Scientist: The target is a DUF503 domain-containing protein from a Bacillota bacterium: MIGSAVISVRIIGAQSLKEKRGILLSIMRRTRNKFNAAVAEVGSQDLWQRSDIGVAVVSSTVKHAEQQLQQVIKFIEADPLLEVMTLEIDVF

The starting nanobody, numbered sequentially along its chain, is: QVQLVESGGGLVQPGRSLRLSCAASGYNIRYLTMAWYRQAPGKQRELVASIDSEGEADYADSVKGRFTISRDNGKNTVYLQMNSLKPEDTAVYYCNVYDFKYWGQGTQVTVSS

Co-folded model of the target and the binder:
């Protein structure tokens, strides 16, 4: 089973693309280190206060994929520099 | 924009029932564990009930047997049926994705003679 999410975020207080990239690389690296998940920016690359973060997890069951995915989303949502705007979630 | 809108609160006498609703937008709830919380004046917000994607529910001890959480994924909505209400159930009730930090305005429930 593959759990996937696209998490659209606003980056609070970013004043340049360089600053945005630093914030995003930090959260994506921490997410990859904490979870067995693929993580990348998949949209809004040219906007300094927005990003679309793509996440994928692999599990033997739908329930475990959902649980892992919700924990990854919670981890990103808890970052004080990010505000989650929308979530698109699928499990295959 | 992710949004959760709670409704269905009111003033009721002890022993009566209320049904709360939580309509979600900006995401689907199908794959998520959803929860109801409450906060009385001067107290910390506490978990009341949760329901996972398969419909399995868990309850705080103080509401077991009186409250029932449910979900309708087709309407992207979570419900809390509150029976045998007591004055100590008086609080603002909030729904959320379990453990998320987003909060709506909530819905006031007041149980008083």
């Amino acid at each position: 089973m593959i759990g996937s999410a696209v998490i659209s975020v606003r980056i609070i207080g970013a004043q340049s693309l360089k600053e945005k990239r630093g914030i995003l690389l930090s959260i994506m690296r921490r997410t990859r280190n904490k979870f067995n998940a693929a993580v990348a920016e998949v949209g809004s690359q040219d906007l300094w206060q927005r990003s679309d973060i793509g996440v994928a997890v692999v599990s033997s069951t739908v329930k475990h994929a959902e649980q892992q995915l919700q924990q990854v989303i919670k981890f990103i949502e808890a970052d004080p520099l990010l505000e989650v705007m929308t979530l698109e979630i699928d499990v295959f | 924009q992710v949004q959760l809108v709670e409704s269905g609160g009111g003033l009721v006498q002890p022993g009566r029932s209320l049904r709360l609703s939580c309509a979600a937008s900006g995401y689907n709830i199908r794959y998520l564990t959803m929860a109801w919380y409450r906060q009385a004046p001067g107290k910390q917000r506490e978990l009341v009930a949760s329901i996972d994607s398969e419909g399995e529910a868990d309850y705080a001890d103080s509401v077991k047997g009186r409250f029932t959480i449910s979900r309708d994924n087709g309407k992207n909505t979570v419900y809390l049926q509150m029976n045998s209400l007591k004055p100590e159930d008086t609080a603002v009730y909030y729904c959320n994705v379990y453990d998320f930090k987003y909060w709506g305005q909530g819905t006031q429930v007041t149980v008083s003679s």

All structures and binding effects here come from computation, not measurement.

Suppose I introduce Tyr31 to His in the binder's CDR1 and Asp52 to Glu in CDR2. Tyr31 rests against the target's Glu66, Ile89, Asp90 and Val91, and Asp52 forms a salt bridge with its Lys63. What happens to binding?

Colleague: Predicted binding increases, so both mutations carry forward. His31 keeps those contacts and adds a hydrogen bond to Glu66. Glu52 still pairs with Lys63, whose other binder partner switches from Glu54 to Glu56. The new hydrogen bond may help, but neither mutation can be credited alone.

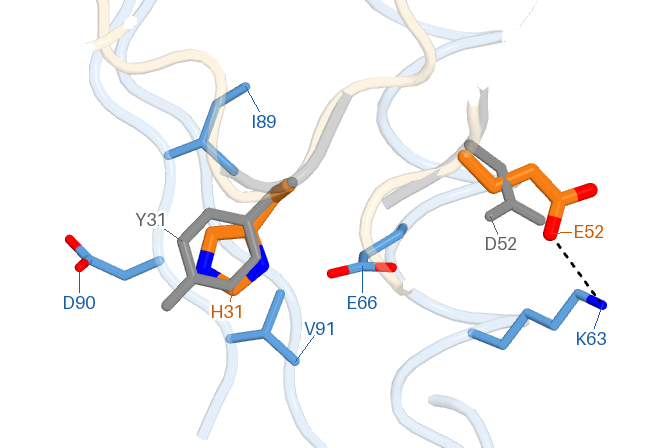
Tyr31 to His and Asp52 to Glu, with old side chains gray, new ones orange, and the target's Lys63, Glu66, Ile89, Asp90 and Val91 blue. Here and below, any dashes link polar atoms that lie close in one sampled model; the discussion ignores those that don't recur across predictions.

Scientist: What would you expect from Gly26 to Thr in CDR1? The glycine makes a backbone hydrogen bond with the target's Leu87.

Colleague: Probably much stronger binding, and it carries forward. Thr26 keeps that bond, hydrogen-bonds to the target's Met85 backbone and packs against Thr86, while the binder's Tyr27 gains contact with Val84 and Thr86. Threonine's short, branched side chain likely helps seat the loop along this target strand.

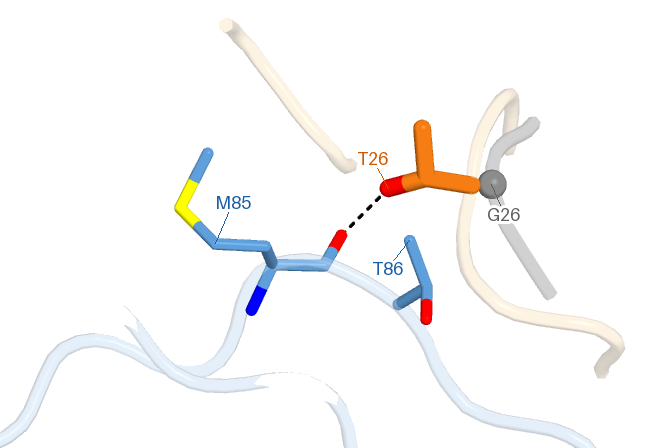
Gly26 to Thr, beside the target's Met85 and Thr86.

Scientist: Does Tyr27 to Arg gain or lose affinity against the best design so far? This CDR1 tyrosine lies against the target's Val84, Thr86 and Leu87 and hydrogen-bonds to Val84's backbone.

Colleague: It is predicted to lose a great deal. Arg27 only grazes the target's Glu88, and the binder's Thr26 loses its hydrogen bonds to the strand. A flexible, charged chain seems a poor substitute for a ring on this largely nonpolar patch.

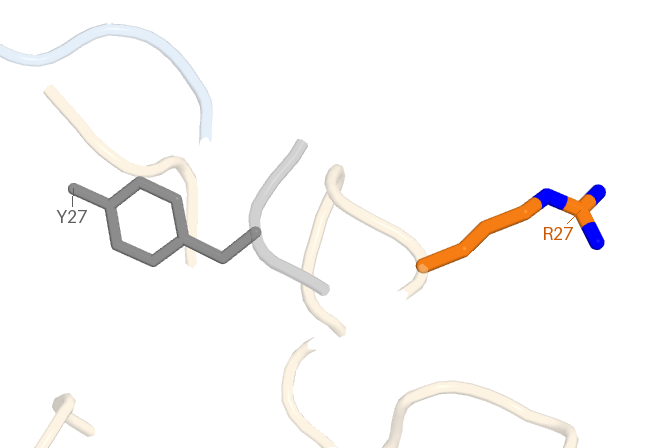
Tyr27 to Arg, with the old binder laid onto the new pose and no target residue close enough to draw.

Scientist: Is His31 to Asn with Val97 to Asn a gain, a loss or neutral? His31 touches the target's Glu66, Ile89 and Val91, and Val97, in CDR3, touches its Gln70.

Colleague: A large predicted loss, with no reliable bound structure. Asparagine may offer too little nonpolar surface at either site, but the two effects can't be separated.

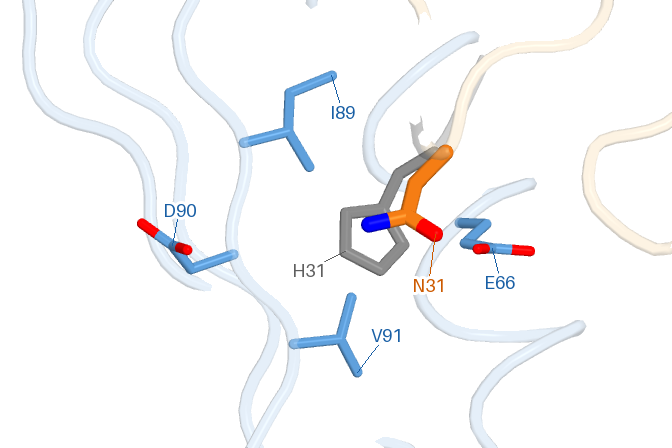
His31 to Asn, with the variant laid onto the earlier design's pose, near the target's Glu66, Ile89, Asp90 and Val91.

Scientist: Say I introduce Phe100 to Met in CDR3. The ring packs against the target's helix at Ile73, Lys74 and Glu77, and its strand at Leu87. What happens?

Colleague: Modelled binding decreases sharply. Met100 retains Ile73 and Glu77 but loses Lys74 and Leu87. Though hydrophobic, it apparently cannot fill the space between helix and strand as the ring does.

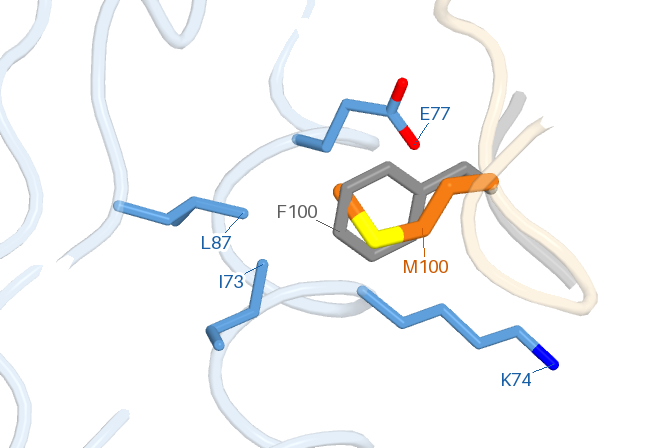
Phe100 to Met, among the target's Ile73, Lys74, Glu77 and Leu87.

Scientist: What would Phe100 to Asp do at that same site?

Colleague: Probably weaken binding greatly; the complex can't be modelled with confidence. Aspartate would put a negative charge beside the target's Glu77 and its hydrophobic Ile73 and Leu87, which likely compounds losing the ring.

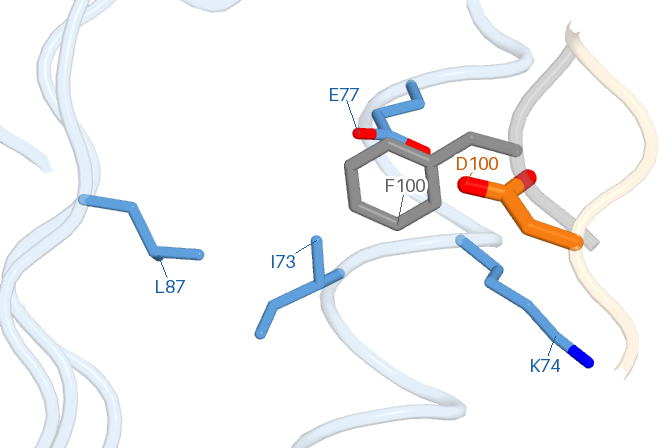
Phe100 to Asp, with the target's Ile73, Lys74, Glu77 and Leu87.

Scientist: Does Leu32 to Phe in CDR1 gain or lose affinity? The leucine sits against the target's Gln70 and Ile89.

Colleague: It loses heavily in the prediction, and no dependable binding arrangement emerges. The ring may be too bulky for the space, though there are no contacts to confirm that.

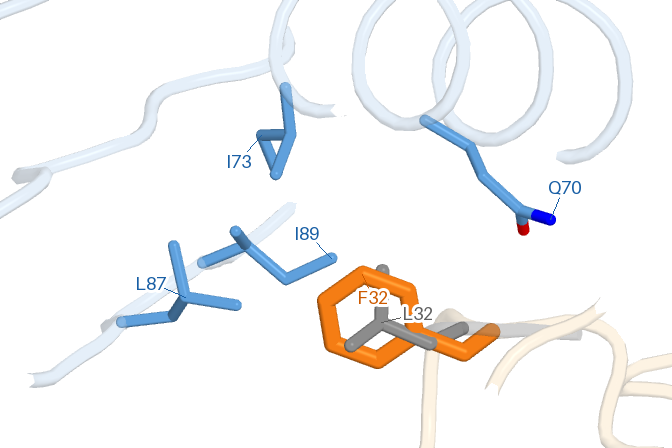
Leu32 to Phe, near the target's Gln70, Ile73, Leu87 and Ile89.

Scientist: How would you label Phe100 to Ser, replacing the ring that links the target's helix and strand?

Colleague: A large predicted loss. Ser100 hydrogen-bonds to the target's Glu77, but the ring's packing is gone, and the binder's Tyr102 loses its backbone bond to Glu77. A small polar group evidently can't compensate.

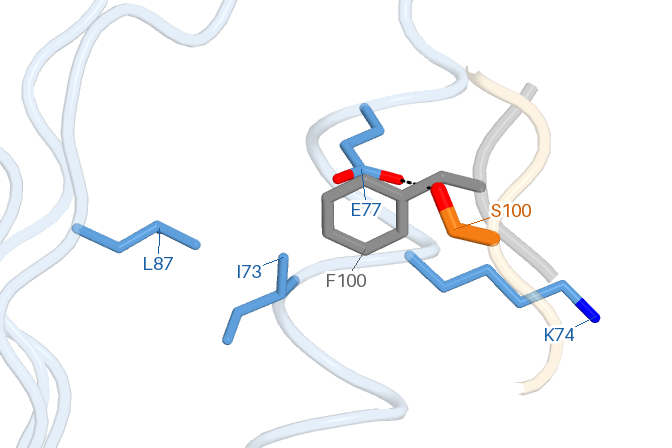
Phe100 to Ser, alongside the target's Ile73, Lys74, Glu77 and Leu87.

Scientist: Suppose I introduce Asp99 to Gln in CDR3. The aspartate packs against the target's Lys74 and forms a salt bridge with it. What happens?

Colleague: Predicted binding stays about the same, so Asp99 remains. Gln99 still touches Lys74, with a hydrogen bond replacing the salt bridge. The charge seems dispensable.

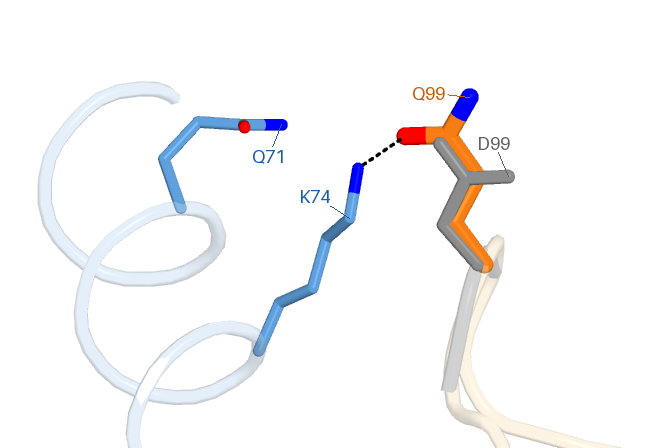
Asp99 to Gln, near the target's Gln71 and Lys74.

Scientist: What do you expect from Thr26 to Arg? The threonine engages the target's Met85, Thr86 and Leu87.

Colleague: Probably far weaker binding. Arg26 hardly reaches those residues, and the binder's Tyr27 and Asn28 also lose strand contacts. Threonine's advantage over glycine therefore seems to come from a compact fit rather than added bulk.

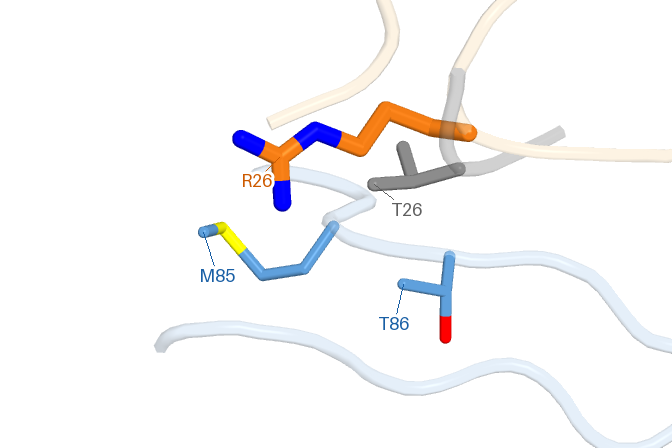
Thr26 to Arg, beside the target's Met85 and Thr86.

Scientist: Does Thr33 to Ile in CDR1 gain or lose affinity? The threonine's backbone hydrogen-bonds to the target's Gln70.

Colleague: It loses predicted affinity. Ile33 keeps the bond and adds packing against Gln70, so the contacts don't explain the decline.

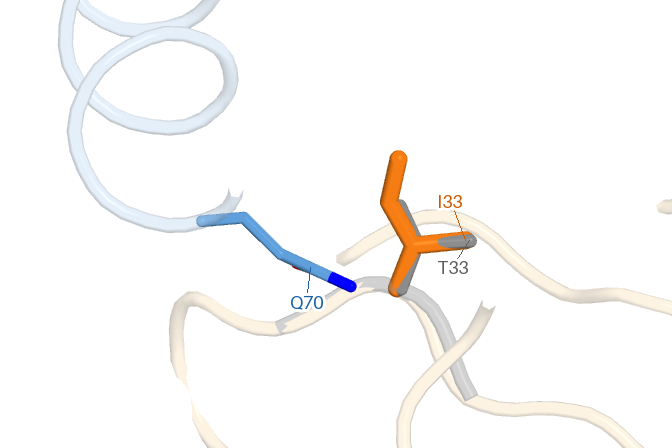
Thr33 to Ile, next to the target's Gln70.

Scientist: Gain, loss or neutral for Phe100 to Ser with Lys101 to Arg? Phe100 spans the target's helix and strand, while Lys101 touches its Ala78 and bonds through the backbone to Glu77.

Colleague: A large computed loss. Ser100 hydrogen-bonds to Glu77 and Arg101 to that residue's backbone, but the packing at both positions disappears. The serine alone is already very costly, so this shows only that arginine doesn't rescue it.

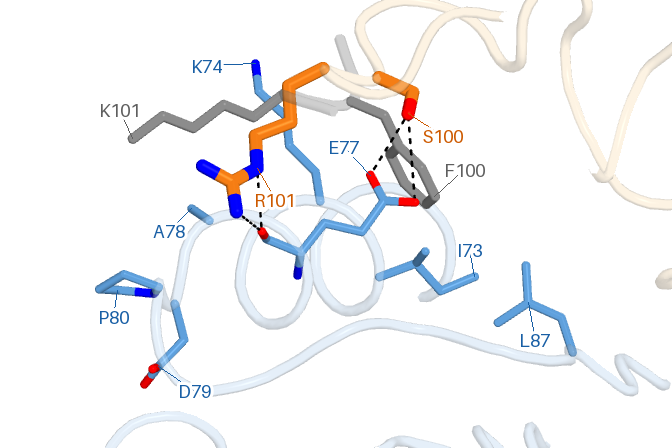
Lys101 to Arg and Phe100 to Ser, with the target's Ile73, Lys74, Glu77, Ala78, Asp79, Pro80 and Leu87.

Scientist: If I introduce Tyr98 to Val in CDR3, what happens? The tyrosine's backbone hydrogen-bonds to the target's Gln70.

Colleague: Predicted binding decreases steeply. Val98 has little contact with Gln70, and neighboring CDR3 contacts shift. Since the lost bond comes from the backbone, the ring may work indirectly, by holding the loop in shape.

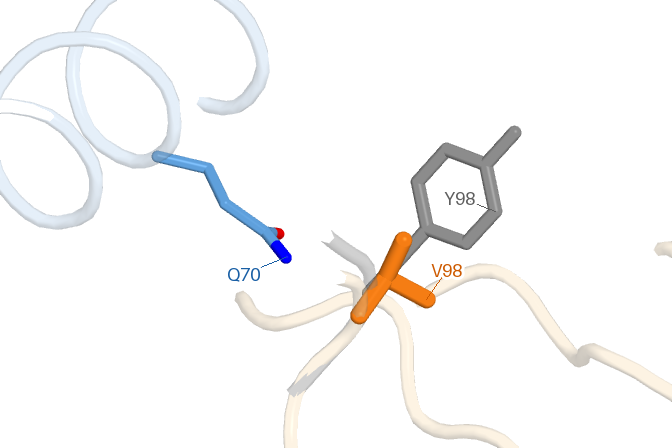
Tyr98 to Val, near the target's Gln70.

Scientist: What would Lys101 to His alone do, given the lysine's contacts with the target's Glu77 and Ala78?

Colleague: Probably little to binding, so Lys101 stays. His101 keeps both contacts and adds a hydrogen bond to Glu77, while the binder's Tyr102 stops packing there. These may offset each other, and a full positive charge seems unnecessary.

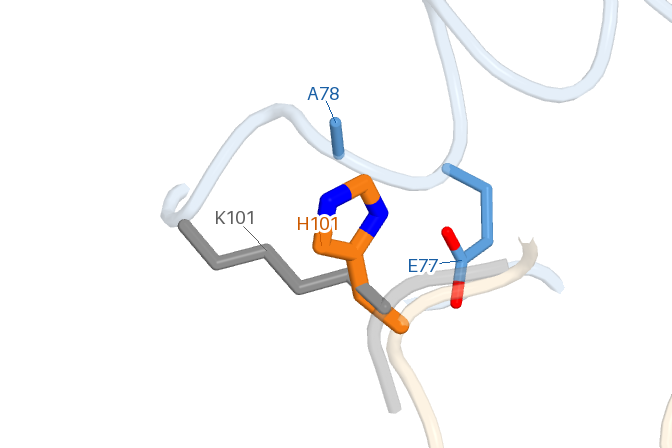
Lys101 to His, beside the target's Glu77 and Ala78.

Scientist: Does Val97 to Gln with Tyr102 to Lys gain or lose affinity? Val97 touches the target's Gln70; Tyr102, also in CDR3, lies against its Glu77 and Ala78, with a backbone bond to Glu77.

Colleague: It is predicted to lose substantially, and the binder's placement becomes uncertain. Both mutations trade packing side chains for flexible polar ones, and either could be responsible.

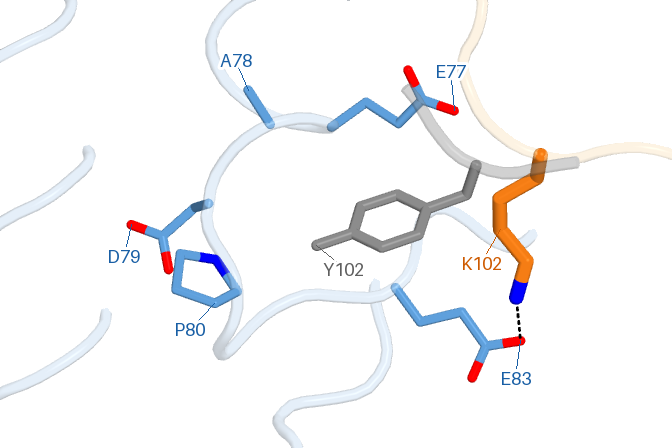
Tyr102 to Lys, near the target's Glu77, Ala78, Asp79, Pro80 and Glu83.

Scientist: How would you label Phe100 to Leu, where the ring meets the target's Ile73, Lys74, Glu77 and Leu87?

Colleague: A large predicted loss. Leu100 keeps the helix contacts but misses Leu87, and the binder's Tyr27 and Asn28 lose strand contacts. As with methionine, hydrophobicity without the ring's reach seems insufficient.

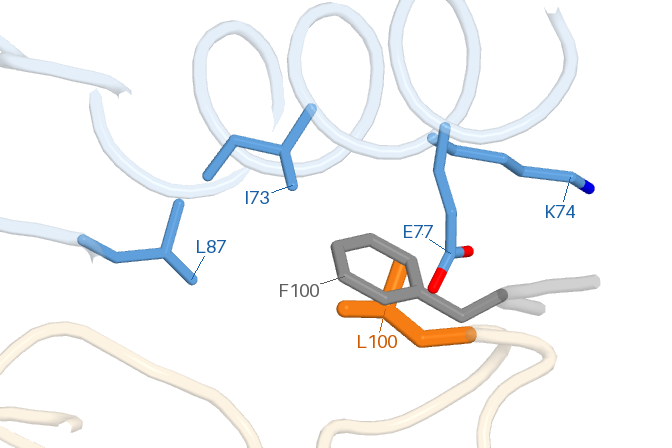
Phe100 to Leu, among the target's Ile73, Lys74, Glu77 and Leu87.

Scientist: Suppose I introduce Asp99 to Gly, where the aspartate pairs with the target's Lys74. What happens?

Colleague: Predicted binding increases, and the mutation is kept. Gly99 scarcely contacts Lys74, so the contacts don't explain the gain. Glutamine already suggests the salt bridge is dispensable, and glycine's backbone freedom may let CDR3 settle more comfortably.

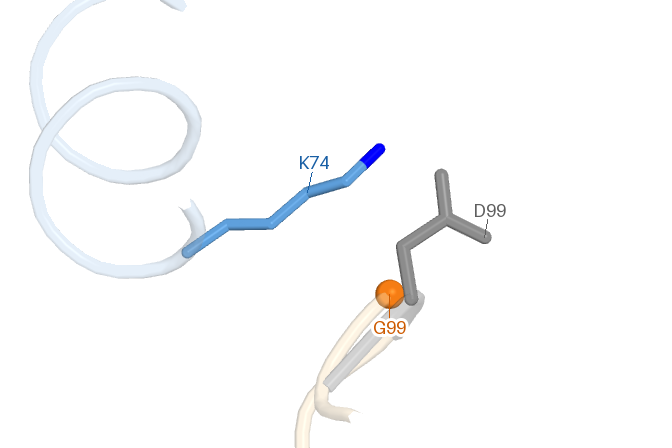
Asp99 to Gly, near the target's Lys74.

Scientist: Which design is best overall?

Colleague: The one carrying Gly26 to Thr, Tyr31 to His, Asp52 to Glu and Asp99 to Gly. It is predicted to bind far better than the start, with a confidently modelled interface: QVQLVESGGGLVQPGRSLRLSCAASTYNIRHLTMAWYRQAPGKQRELVASIESEGEADYADSVKGRFTISRDNGKNTVYLQMNSLKPEDTAVYYCNVYGFKYWGQGTQVTVSS

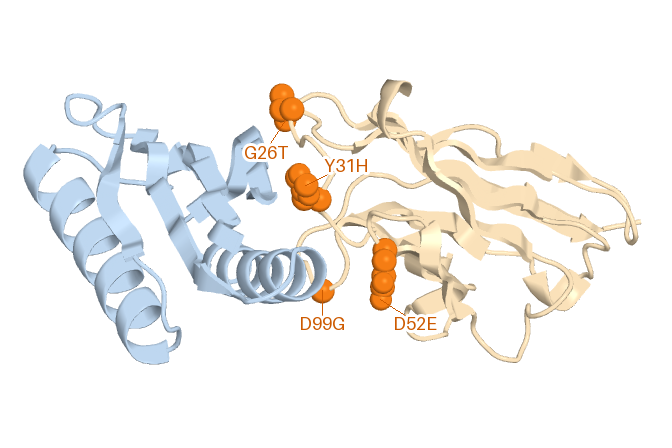
The whole final complex, target pale blue and binder pale orange, with side chains that differ from the start as orange spheres.

Scientist: What does this target want from a binder?

Colleague: The predictions favor gripping its helix and strand together. Along the strand from Val84 to Ile89, they favor compact Thr26 and aromatic Tyr27 in the binder, with backbone hydrogen bonds to the target's Leu87. The binder's Leu32 and Phe100 bridge strand and helix, and no tested substitute matches the Phe100 ring.

Near the target's Lys63 and Glu66, they favor acidic partners for the lysine and hydrogen-bond donors for the glutamate, though the binder's His31 and Glu52 are only assessed together. Binder residues Thr33 and Tyr98 are best retained by the target's Gln70, as are Val97 and Tyr102 along the helix, on weaker evidence from paired mutations. Binder position 99 favors glycine over a salt bridge, and 101 accepts lysine or histidine.

The predictions argue against arginine at binder positions 26 and 27, phenylalanine at 32, isoleucine at 33, valine at 98, and smaller or polar replacements for Phe100.